# Designing a nanobody against an Hpt domain

The target is an Hpt domain-containing protein from Paracoccaceae.

Target sequence: MTVDVLRLDAREESLLDGDMIRVLRATLGHDMSQELMEDASFQLAERLSRLEQLVADHDLPGLHRLAHGLTGLAGQVGLMQLSSVSRALADCARRGDHVAVPAVAARLVRLGEESLFSLAGFID

Starting nanobody, numbered sequentially along the chain: DVQLQESGGGLVQAGGSLRLSCAASGSISSFNMMGWWRQAPGKEREFVARIRRSGSTDLADSVKGRFTISIDSAENTLALQMNRLKPEDTAVYYCFAIGRRYYWGQGTQVTVSS

This is the structural model for those sequences.
């Protein structure tokens, strides 16, 4: 076994950069940073709720639009791994890669749910 | 594991009122945000209203002044009061909650006839 469970846990802990969130609070103030994180949480949840159906419907243009929007949203709040996987989904949806799309979408769902959990830790 | 259950949907004439409720199996005080989505046949889901733990609310422009969102802590329910209903309000209404996870109800049908 070449991958340690502790290494996996460390990667999950770095999923949301807590230092970046604290900098956002210092820069924008409590109220604006709260609104930003709440809006990101809301938009992430909305997109995750649509994702399974878009995959089932083979709606590649819809998947591309959803994933493209998530790339920017995730980057705005420092969810860089989520942003990267979202870009990968957008790319494979654009290419029509019917084999990769379900696998990348499943990874995106898992990462998105963990990202919601991380954001909840910073929302009052 | 939290479950959300909507109730209060039904058929109502235009101009009428309806009150939706959303019961949660866990304490709703533990959520950061709760709210309502709706989806009409053949359309994308549409945000309706949300309420934060602080009590502050946001409503979609299409329902501002007509709809009110509130929490009843004693009943452990989220409510959506819908007044002056229009045919375009016809949809399945879904309760949602955001805390450590995202939770989504099964939906309740609202039909507004002319």
């Amino acid at each position: 076994m070449t991958v340690d469970v502790l290494r996996l846990d460390a990667r999950e802990e770095s999923l949301l950069d807590g230092d970046m969130i604290r900098v956002l609070r210092a820069t924008l103030g409590h109220d604006m940073s709260q609104e930003l994180m709440e809006d990101a949480s809301f938009q992430l949840a909305e997109r995750l709720s649509r994702l399974e159906q878009l995959v089932a419907d083979h709606d590649l243009p819809g998947l591309h639009r959803l994933a493209h929007g998530l790339t920017g949203l995730a980057g705005q709040v420092g969810l860089m791994q989520l942003s990267s996987v979202s870009r990968a989904l957008a790319d494979c949806a654009r290419r029509g890669d019917h084999v990769a799309v379900p696998a990348v979408a499943a990874r995106l769902v898992r990462l998105g749910e963990e990202s919601l959990f991380s954001l909840a830790g910073f929302i009052d | 594991d939290v479950q959300l259950q909507e109730s209060g949907g039904g058929l109502v004439q235009a101009g009428g009122s309806l009150r939706l409720s959303c019961a949660a199996s866990g304490s709703i005080s533990s959520f950061n945000m709760m709210g309502w989505w709706r989806q009409a046949p053949g359309k994308e889901r549409e945000f309706v209203a949300r309420i934060r733990r602080s009590g502050s609310t946001d409503l979609a422009d299409s329902v501002k002044g007509r709809f009110t969102i509130s929490i009843d802590s004693a009943e452990n329910t989220l409510a959506l009061q819908m007044n002056r209903l229009k045919p375009e309000d016809t949809a399945v209404y879904y309760c949602f909650a955001i805390g450590r996870r995202y939770y989504w109800g099964q939906g309740t049908q609202v039909t507004v006839s002319s």

All structures and changes in binding described here are computed predictions, not measurements.

## The binder's CDR loops

The starting design has no reliable pose, so the contacts of binder R50 in CDR2 and I98 in CDR3 are unknown. Is binding enhanced by the variant with R50->I and I98->Y?

Prediction: No, diminished. The variant cannot be placed reliably either, so contacts do not explain the decline. The start remains the running best.

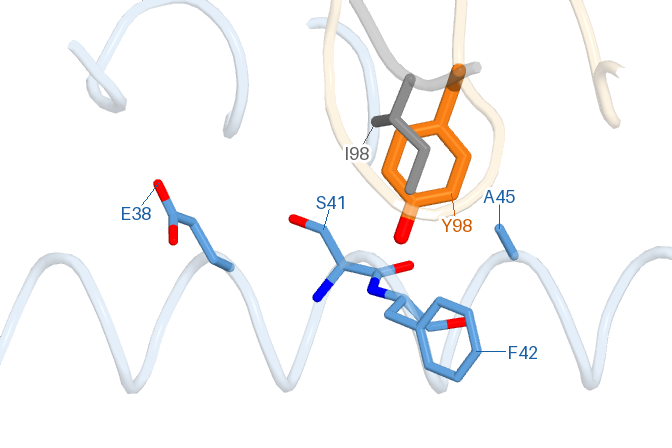
I98->Y near target E38, S41, F42 and A45, with the old side chain gray, the new one orange and target residues blue. Only one of the repeated predictions is pictured each time, with dashes for its possible hydrogen bonds; the text counts only contacts that most of the models share.

Binder N32 in CDR1, S56 in CDR2, and G99 and R100 in CDR3 likewise have no known partners. In which direction do N32->Y, S56->R, G99->N and R100->F shift affinity?

Prediction: Upward; affinity likely rises greatly, and this becomes the running best. In the pose that emerges, Y32 packs against target E38, S41 and I123 and hydrogen-bonds to S41. R56 forms a salt bridge with target E35, F100 rests on target F117, and N99 grazes target A120. Aromatic packing and complementary charge plausibly help, though no single replacement can be credited.

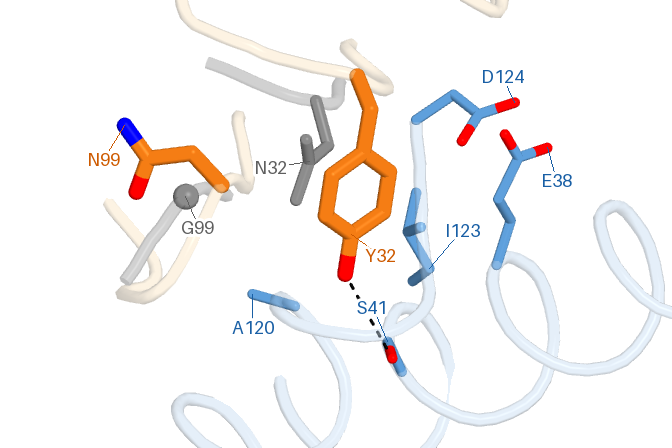
N32->Y and G99->N near target E38, S41, A120 and I123.

Binder Y32 lies against target E38, S41 and I123. In your opinion, does Y32->L push affinity up or down?

Prediction: Down, sharply. The model no longer settles on a pose. Leucine is hydrophobic, but probably cannot cover this site as a broad, flat ring does.

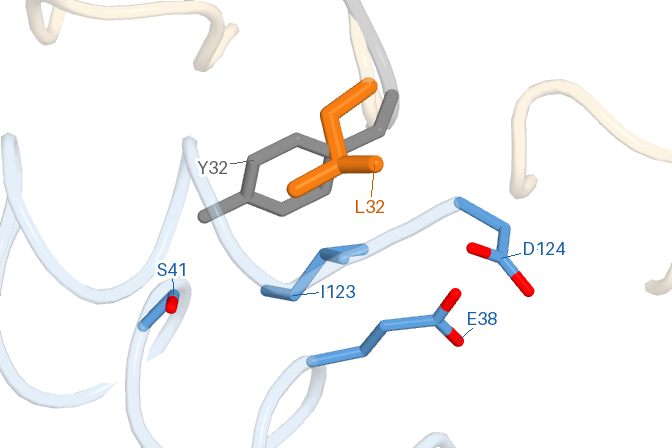
Y32->L near target E38, S41, I123 and D124.

Binder R53 in CDR2 hydrogen-bonds to the backbone of target D124. Does the R53->K variant retain less affinity than the running best?

Prediction: Yes, it retains less. K53 makes no lasting target contact. Since the positive charge is preserved, arginine's longer reach and hydrogen-bonding geometry likely make the difference.

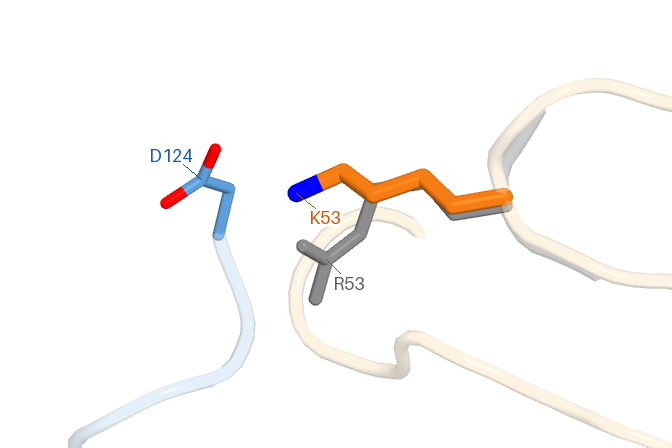
R53->K near target D124.

Binder N99 only brushes target A120. Imagine a version that differs from the running best only by N99->G. How would its affinity compare?

Prediction: Higher, and the restored glycine is carried forward. G99 lightly touches target L116 and A120, while neighboring F100 gains packing against target A120 and G121. Removing the side chain may let the loop seat that ring more closely.

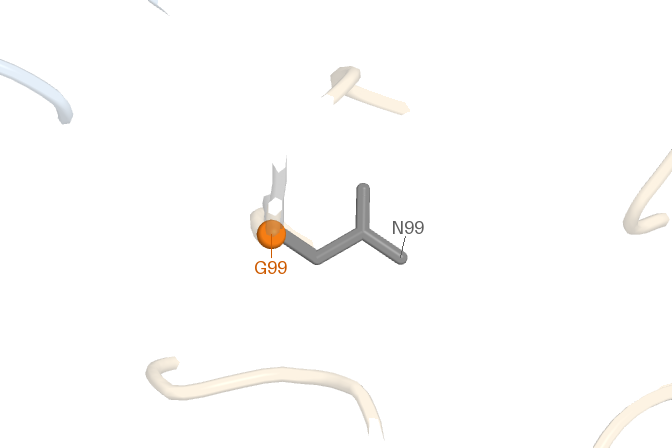
N99->G, with no target residue close enough to be drawn.

## The surface around target F42

Binder Y32 contacts target E38, S41, A120 and I123, and G99 skims target L116 and A120. In CDR2, R50 forms a salt bridge with target D39, and R52 with both E38 and D39. Is binding enhanced by Y32->I, R50->F, R52->M and G99->D together?

Prediction: No, greatly diminished. No dependable pose remains. Losing a ring and two positive charges, while adding a negative charge against an acidic target, could all contribute.

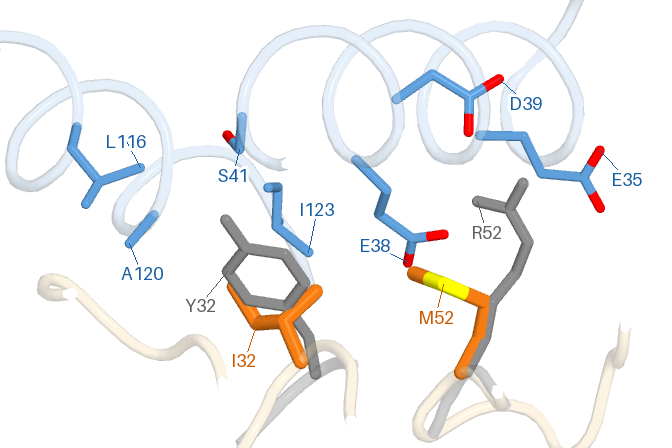
Y32->I and R52->M, laid onto the earlier pose, near target E35, E38, D39 and S41.

In CDR3, binder F96 and I98 press against target F42. F100 covers target F117, A120 and G121, and Y102 meets target A45, L48 and L116. Which way do F96->L, I98->N, F100->Y and Y102->F shift affinity?

Prediction: Downward; affinity likely drops steeply. The variant has no trustworthy placement. A smaller leucine and a polar asparagine may weaken the hydrophobic enclosure of target F42, but this variant cannot separate the four replacements.

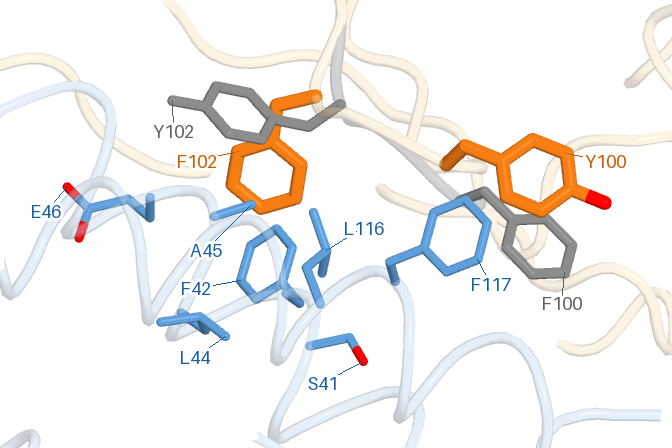
Y102->F and F100->Y, laid onto the earlier pose, near target F42, A45, L116 and F117.

Binder R56 pairs with target E35, and G99 sits lightly against target L116 and A120. Would you expect R56->K with G99->W to push affinity up or down?

Prediction: Down, by a wide margin. The pose becomes uncertain. Tryptophan may crowd a position where even asparagine fares worse than glycine, and lysine may reach target E35 less well.

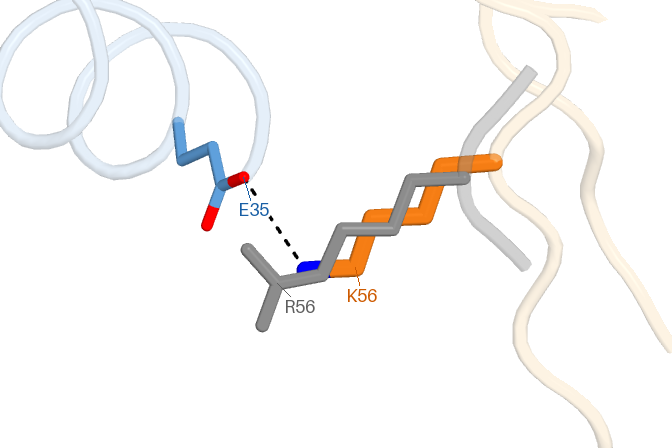
R56->K near target E35.

The ring of binder Y32 spans target E38, S41, A120 and I123. Does the Y32->R variant retain less affinity than the running best?

Prediction: Yes, far less. No convincing pose is found. Although target E38 is acidic, a positive charge here apparently cannot make up for the ring's packing.

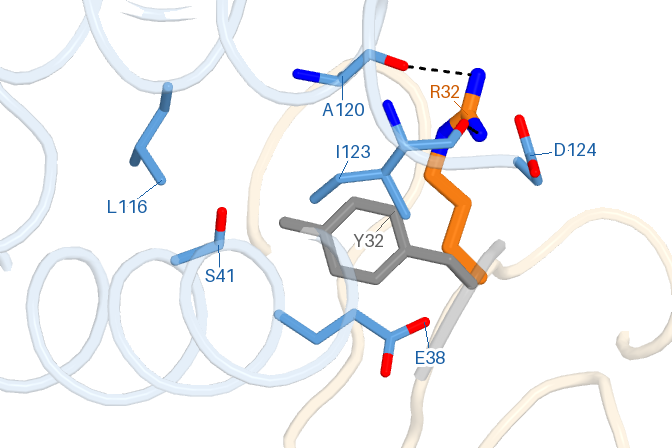
Y32->R near target E38, S41, A120 and I123.

Binder M33 in CDR1 nestles against target E38 and F42. How would the affinity of a version differing only by M33->F compare?

Prediction: Much lower than the running best. The binder loses its defined placement. Flexible, unbranched methionine probably fits a space that a rigid ring cannot, even with an aromatic partner nearby.

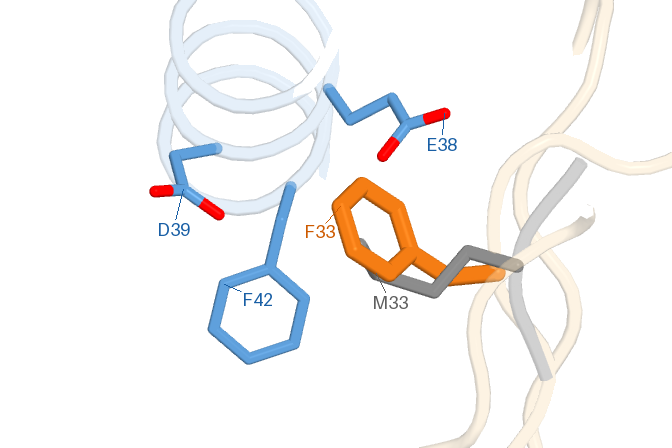
M33->F, laid onto the earlier pose, near target E38, D39 and F42.

## Charged and polar parts of the interface

Binder S30 in CDR1 has no regular partner, Y32 packs around target S41, R56 pairs with target E35, and G99 grazes target L116 and A120. Is binding enhanced by S30->D, Y32->R, R56->G and G99->D?

Prediction: No, strongly diminished. The binder adopts a different pose, with R32 touching target L48, hydrogen-bonding to S49 and forming salt bridges with E52 and E113. Binder D99 brushes target A45, while D30 and G56 make no steady contact. The new salt bridges seem a poor exchange for the earlier interactions.

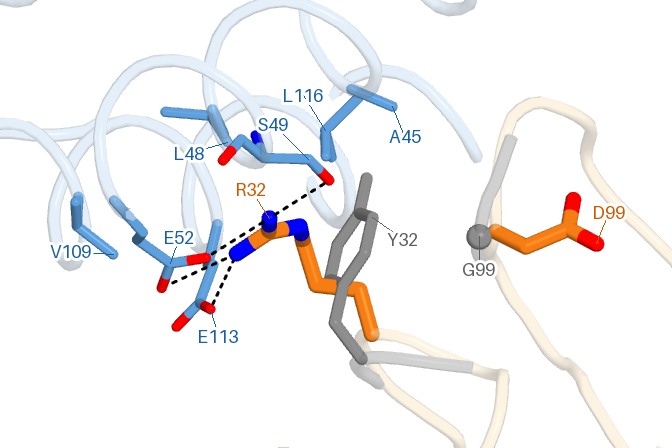
Y32->R and G99->D near target A45, L48, E52 and E113, with the old binder laid onto the new pose.

Binder R50 forms a salt bridge with target D39, whereas R101 in CDR3 has no consistent contact. In which direction do R50->Y and R101->I shift affinity?

Prediction: Downward; affinity likely falls a long way. No clear pose survives. The lost bridge is the simplest explanation, although removing two arginines may also reduce general attraction to the acidic surface.

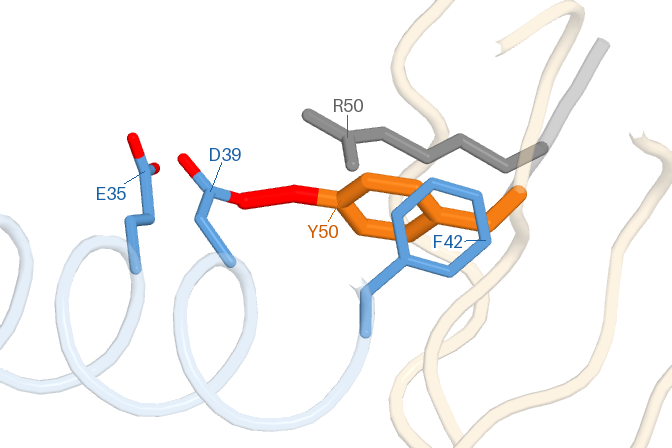
Binder R50->Y near target E35, D39 and F42.

Binder M33 lies against target E38 and F42, and G99 just reaches target L116 and A120. Do you think M33->Y with G99->Y pushes affinity up or down?

Prediction: Down, heavily. The model cannot position the variant reliably. Crowding is plausible at both sites, in line with the results for phenylalanine at 33 and larger residues at 99.

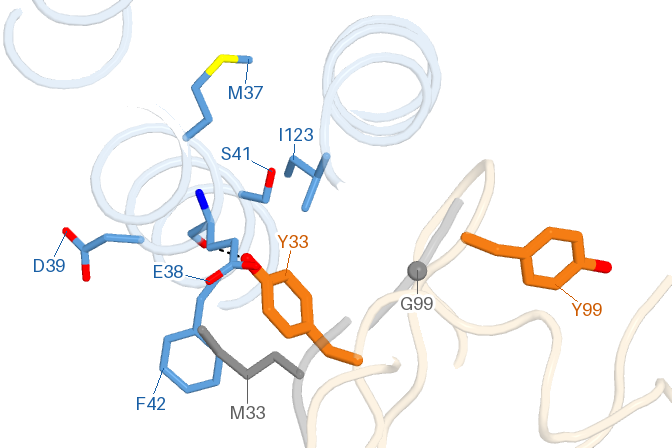
M33->Y and G99->Y near target E38, D39, S41 and F42.

Binder R52 rests on target E35 and bridges to E38 and D39, while R53 now only skims target I123 and D124. Does the variant with R52->N and R53->S retain less affinity than the running best?

Prediction: Yes, much less. The binder sits differently, with N52 hydrogen-bonding to target E113 and S53 lacking a steady partner. Short, neutral side chains presumably cannot hold CDR2 on the acidic patch.

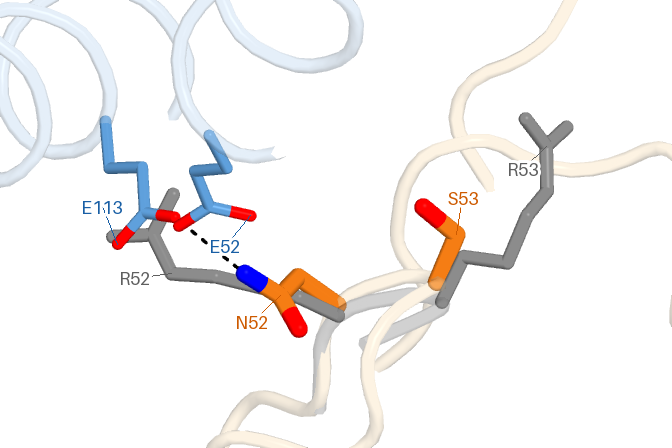
R52->N and R53->S near target E52 and E113, with the old binder laid onto the new pose.

Binder Y32 packs around target S41, R56 bridges to target E35, and G99 brushes target L116 and A120; T57 in CDR2 has no stable contact. Imagine a version with Y32->R, R56->G, T57->A and G99->S. How would its affinity compare?

Prediction: Far lower than the running best. In an altered pose, R32 again meets target L48, S49, E52 and E113. Binder S99 grazes target A45, and G56 and A57 have no lasting partners. The earlier variant sharing Y32->R and R56->G makes similar contacts, suggesting that these replacements drive the move.

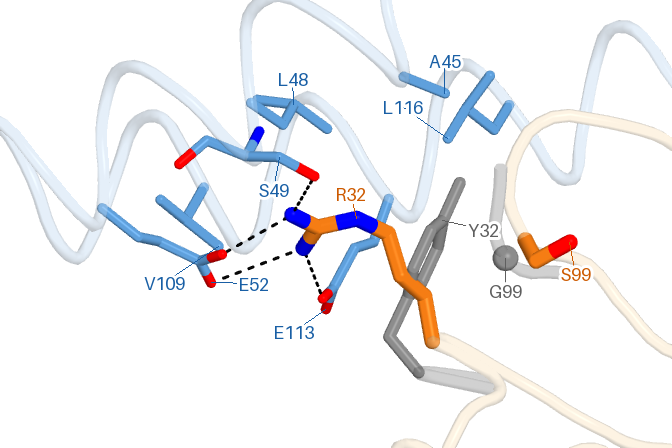
Y32->R and G99->S near target A45, L48, E52 and E113, with the old binder laid onto the new pose.

## The acidic patch and neighboring aromatic contacts

Binder R52 and R56 together engage target E35, E38 and D39, Y32 lies over target S41, and I98 meets target F42. Is binding enhanced by Y32->H, R52->Y, R56->D and I98->P?

Prediction: No, severely diminished. The pose is unresolved. Aspartate at 56 may repel target E35, tyrosine at 52 cannot form salt bridges, and proline may distort CDR3, so the effect of histidine at 32 remains unclear.

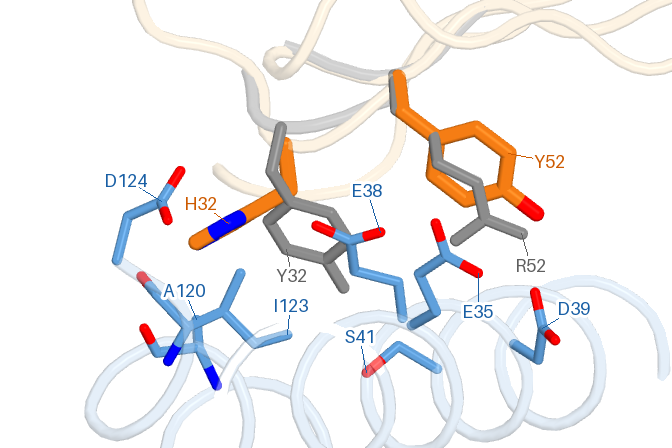
Y32->H and R52->Y, laid onto the earlier pose, near target E35, E38, D39 and S41.

Binder Y32 contacts target E38, S41, A120 and I123, with a hydrogen bond to S41, and F100 covers target F117, A120 and G121. Which way do Y32->F and F100->Y shift affinity?

Prediction: Upward; affinity likely rises, and both replacements join the running best. Each ring keeps its packing partners, but F32 lacks the hydrogen bond, suggesting that the ring is what matters at 32. The contacts do not explain the gain or show which replacement supplies it.

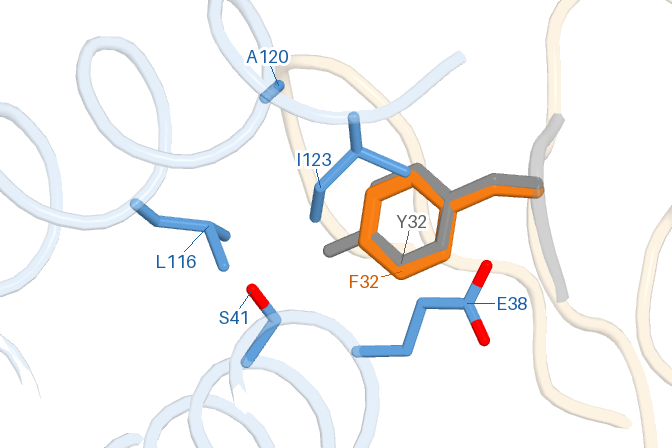
Y32->F near target E38, S41, A120 and I123.

Binder R52 lies along target E35 and forms salt bridges with E38 and D39. In your view, does R52->T push affinity up or down?

Prediction: Down, steeply. T52 has no persistent contact, and the pose shifts. Binder F32 loses its packing against target E38, framework R45 its salt bridge with target E46, and R53 its hydrogen bond to the target D124 backbone. R52 thus appears to hold other parts of the interface in register.

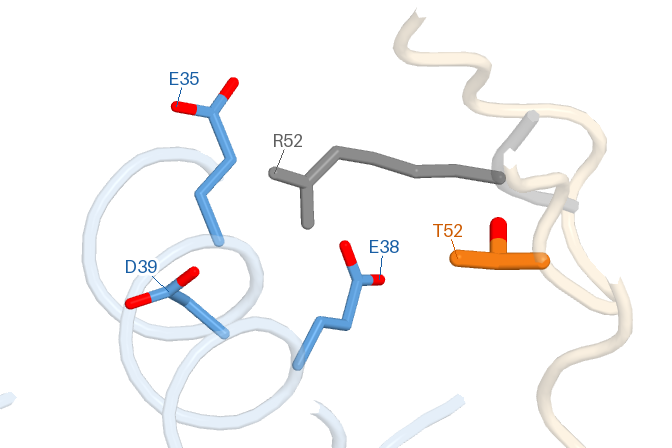
R52->T near target E35, E38 and D39.

Binder R50 contacts target D39 and F42, and R52 engages target E35, E38 and D39. F96 also meets target F42, while R101 grazes target L116. Does the variant with R50->P, R52->I, F96->W and R101->F retain less affinity than the running best?

Prediction: Yes, far less. No credible pose emerges. The missing CDR2 salt bridges probably contribute, and proline's backbone constraint or tryptophan's bulk may add to the cost.

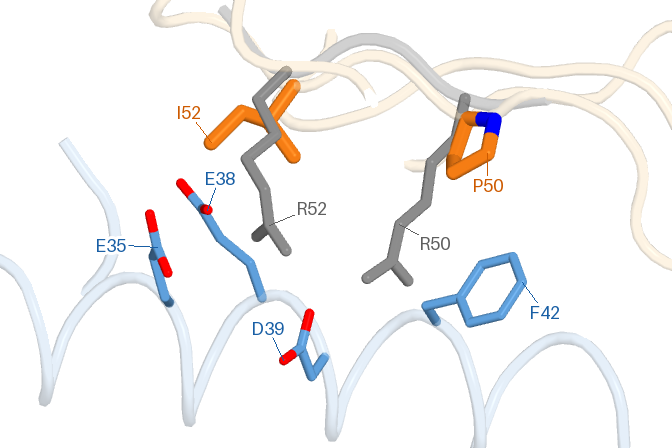
Binder R52->I and R50->P, laid onto the earlier pose, near target E35, E38, D39 and F42.

## The whole interface

The best design overall carries N32->F, S56->R and R100->Y. It has a confidently modelled interface and is predicted to bind far better than the start.

Final sequence: DVQLQESGGGLVQAGGSLRLSCAASGSISSFFMMGWWRQAPGKEREFVARIRRSGRTDLADSVKGRFTISIDSAENTLALQMNRLKPEDTAVYYCFAIGYRYYWGQGTQVTVSS

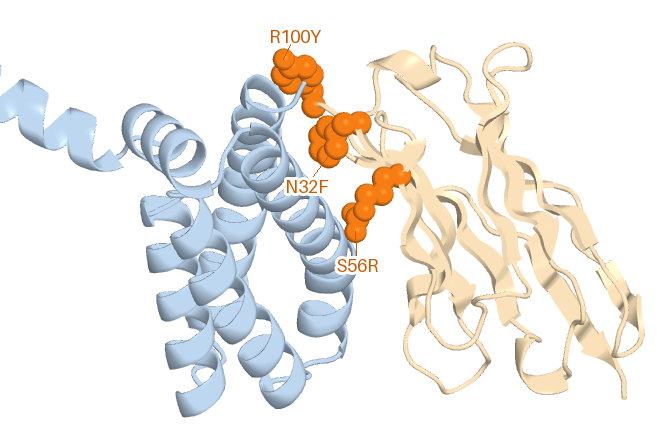
The final complex, with the target pale blue, the binder pale orange and side chains that differ from the start as orange spheres.

The predictions favor arginines at binder 50, 52 and 56, facing target E35, E38 and D39, with the most direct evidence for 52. Arginine also outperforms lysine at binder 53, beside the target D124 backbone.

They also favor phenylalanine or tyrosine at binder 32, over target E38, S41, A120 and I123, and at binder 100, against target F117, although 100 is never varied alone. Target F42 is enclosed by binder M33, R50, F96 and I98 together with framework W37 and F47, a mostly hydrophobic cluster that seems worth preserving. Binder Y102 and W104 extend the packing toward target S49, while framework E44 and R45, both untested, pair with target R50 and E46 respectively.

The predictions argue against removing CDR2's positive charges, trading the ring at binder 32 for leucine or arginine, and adding bulk at binder 33 or 99, where flexible methionine and glycine fare best among the residues tried.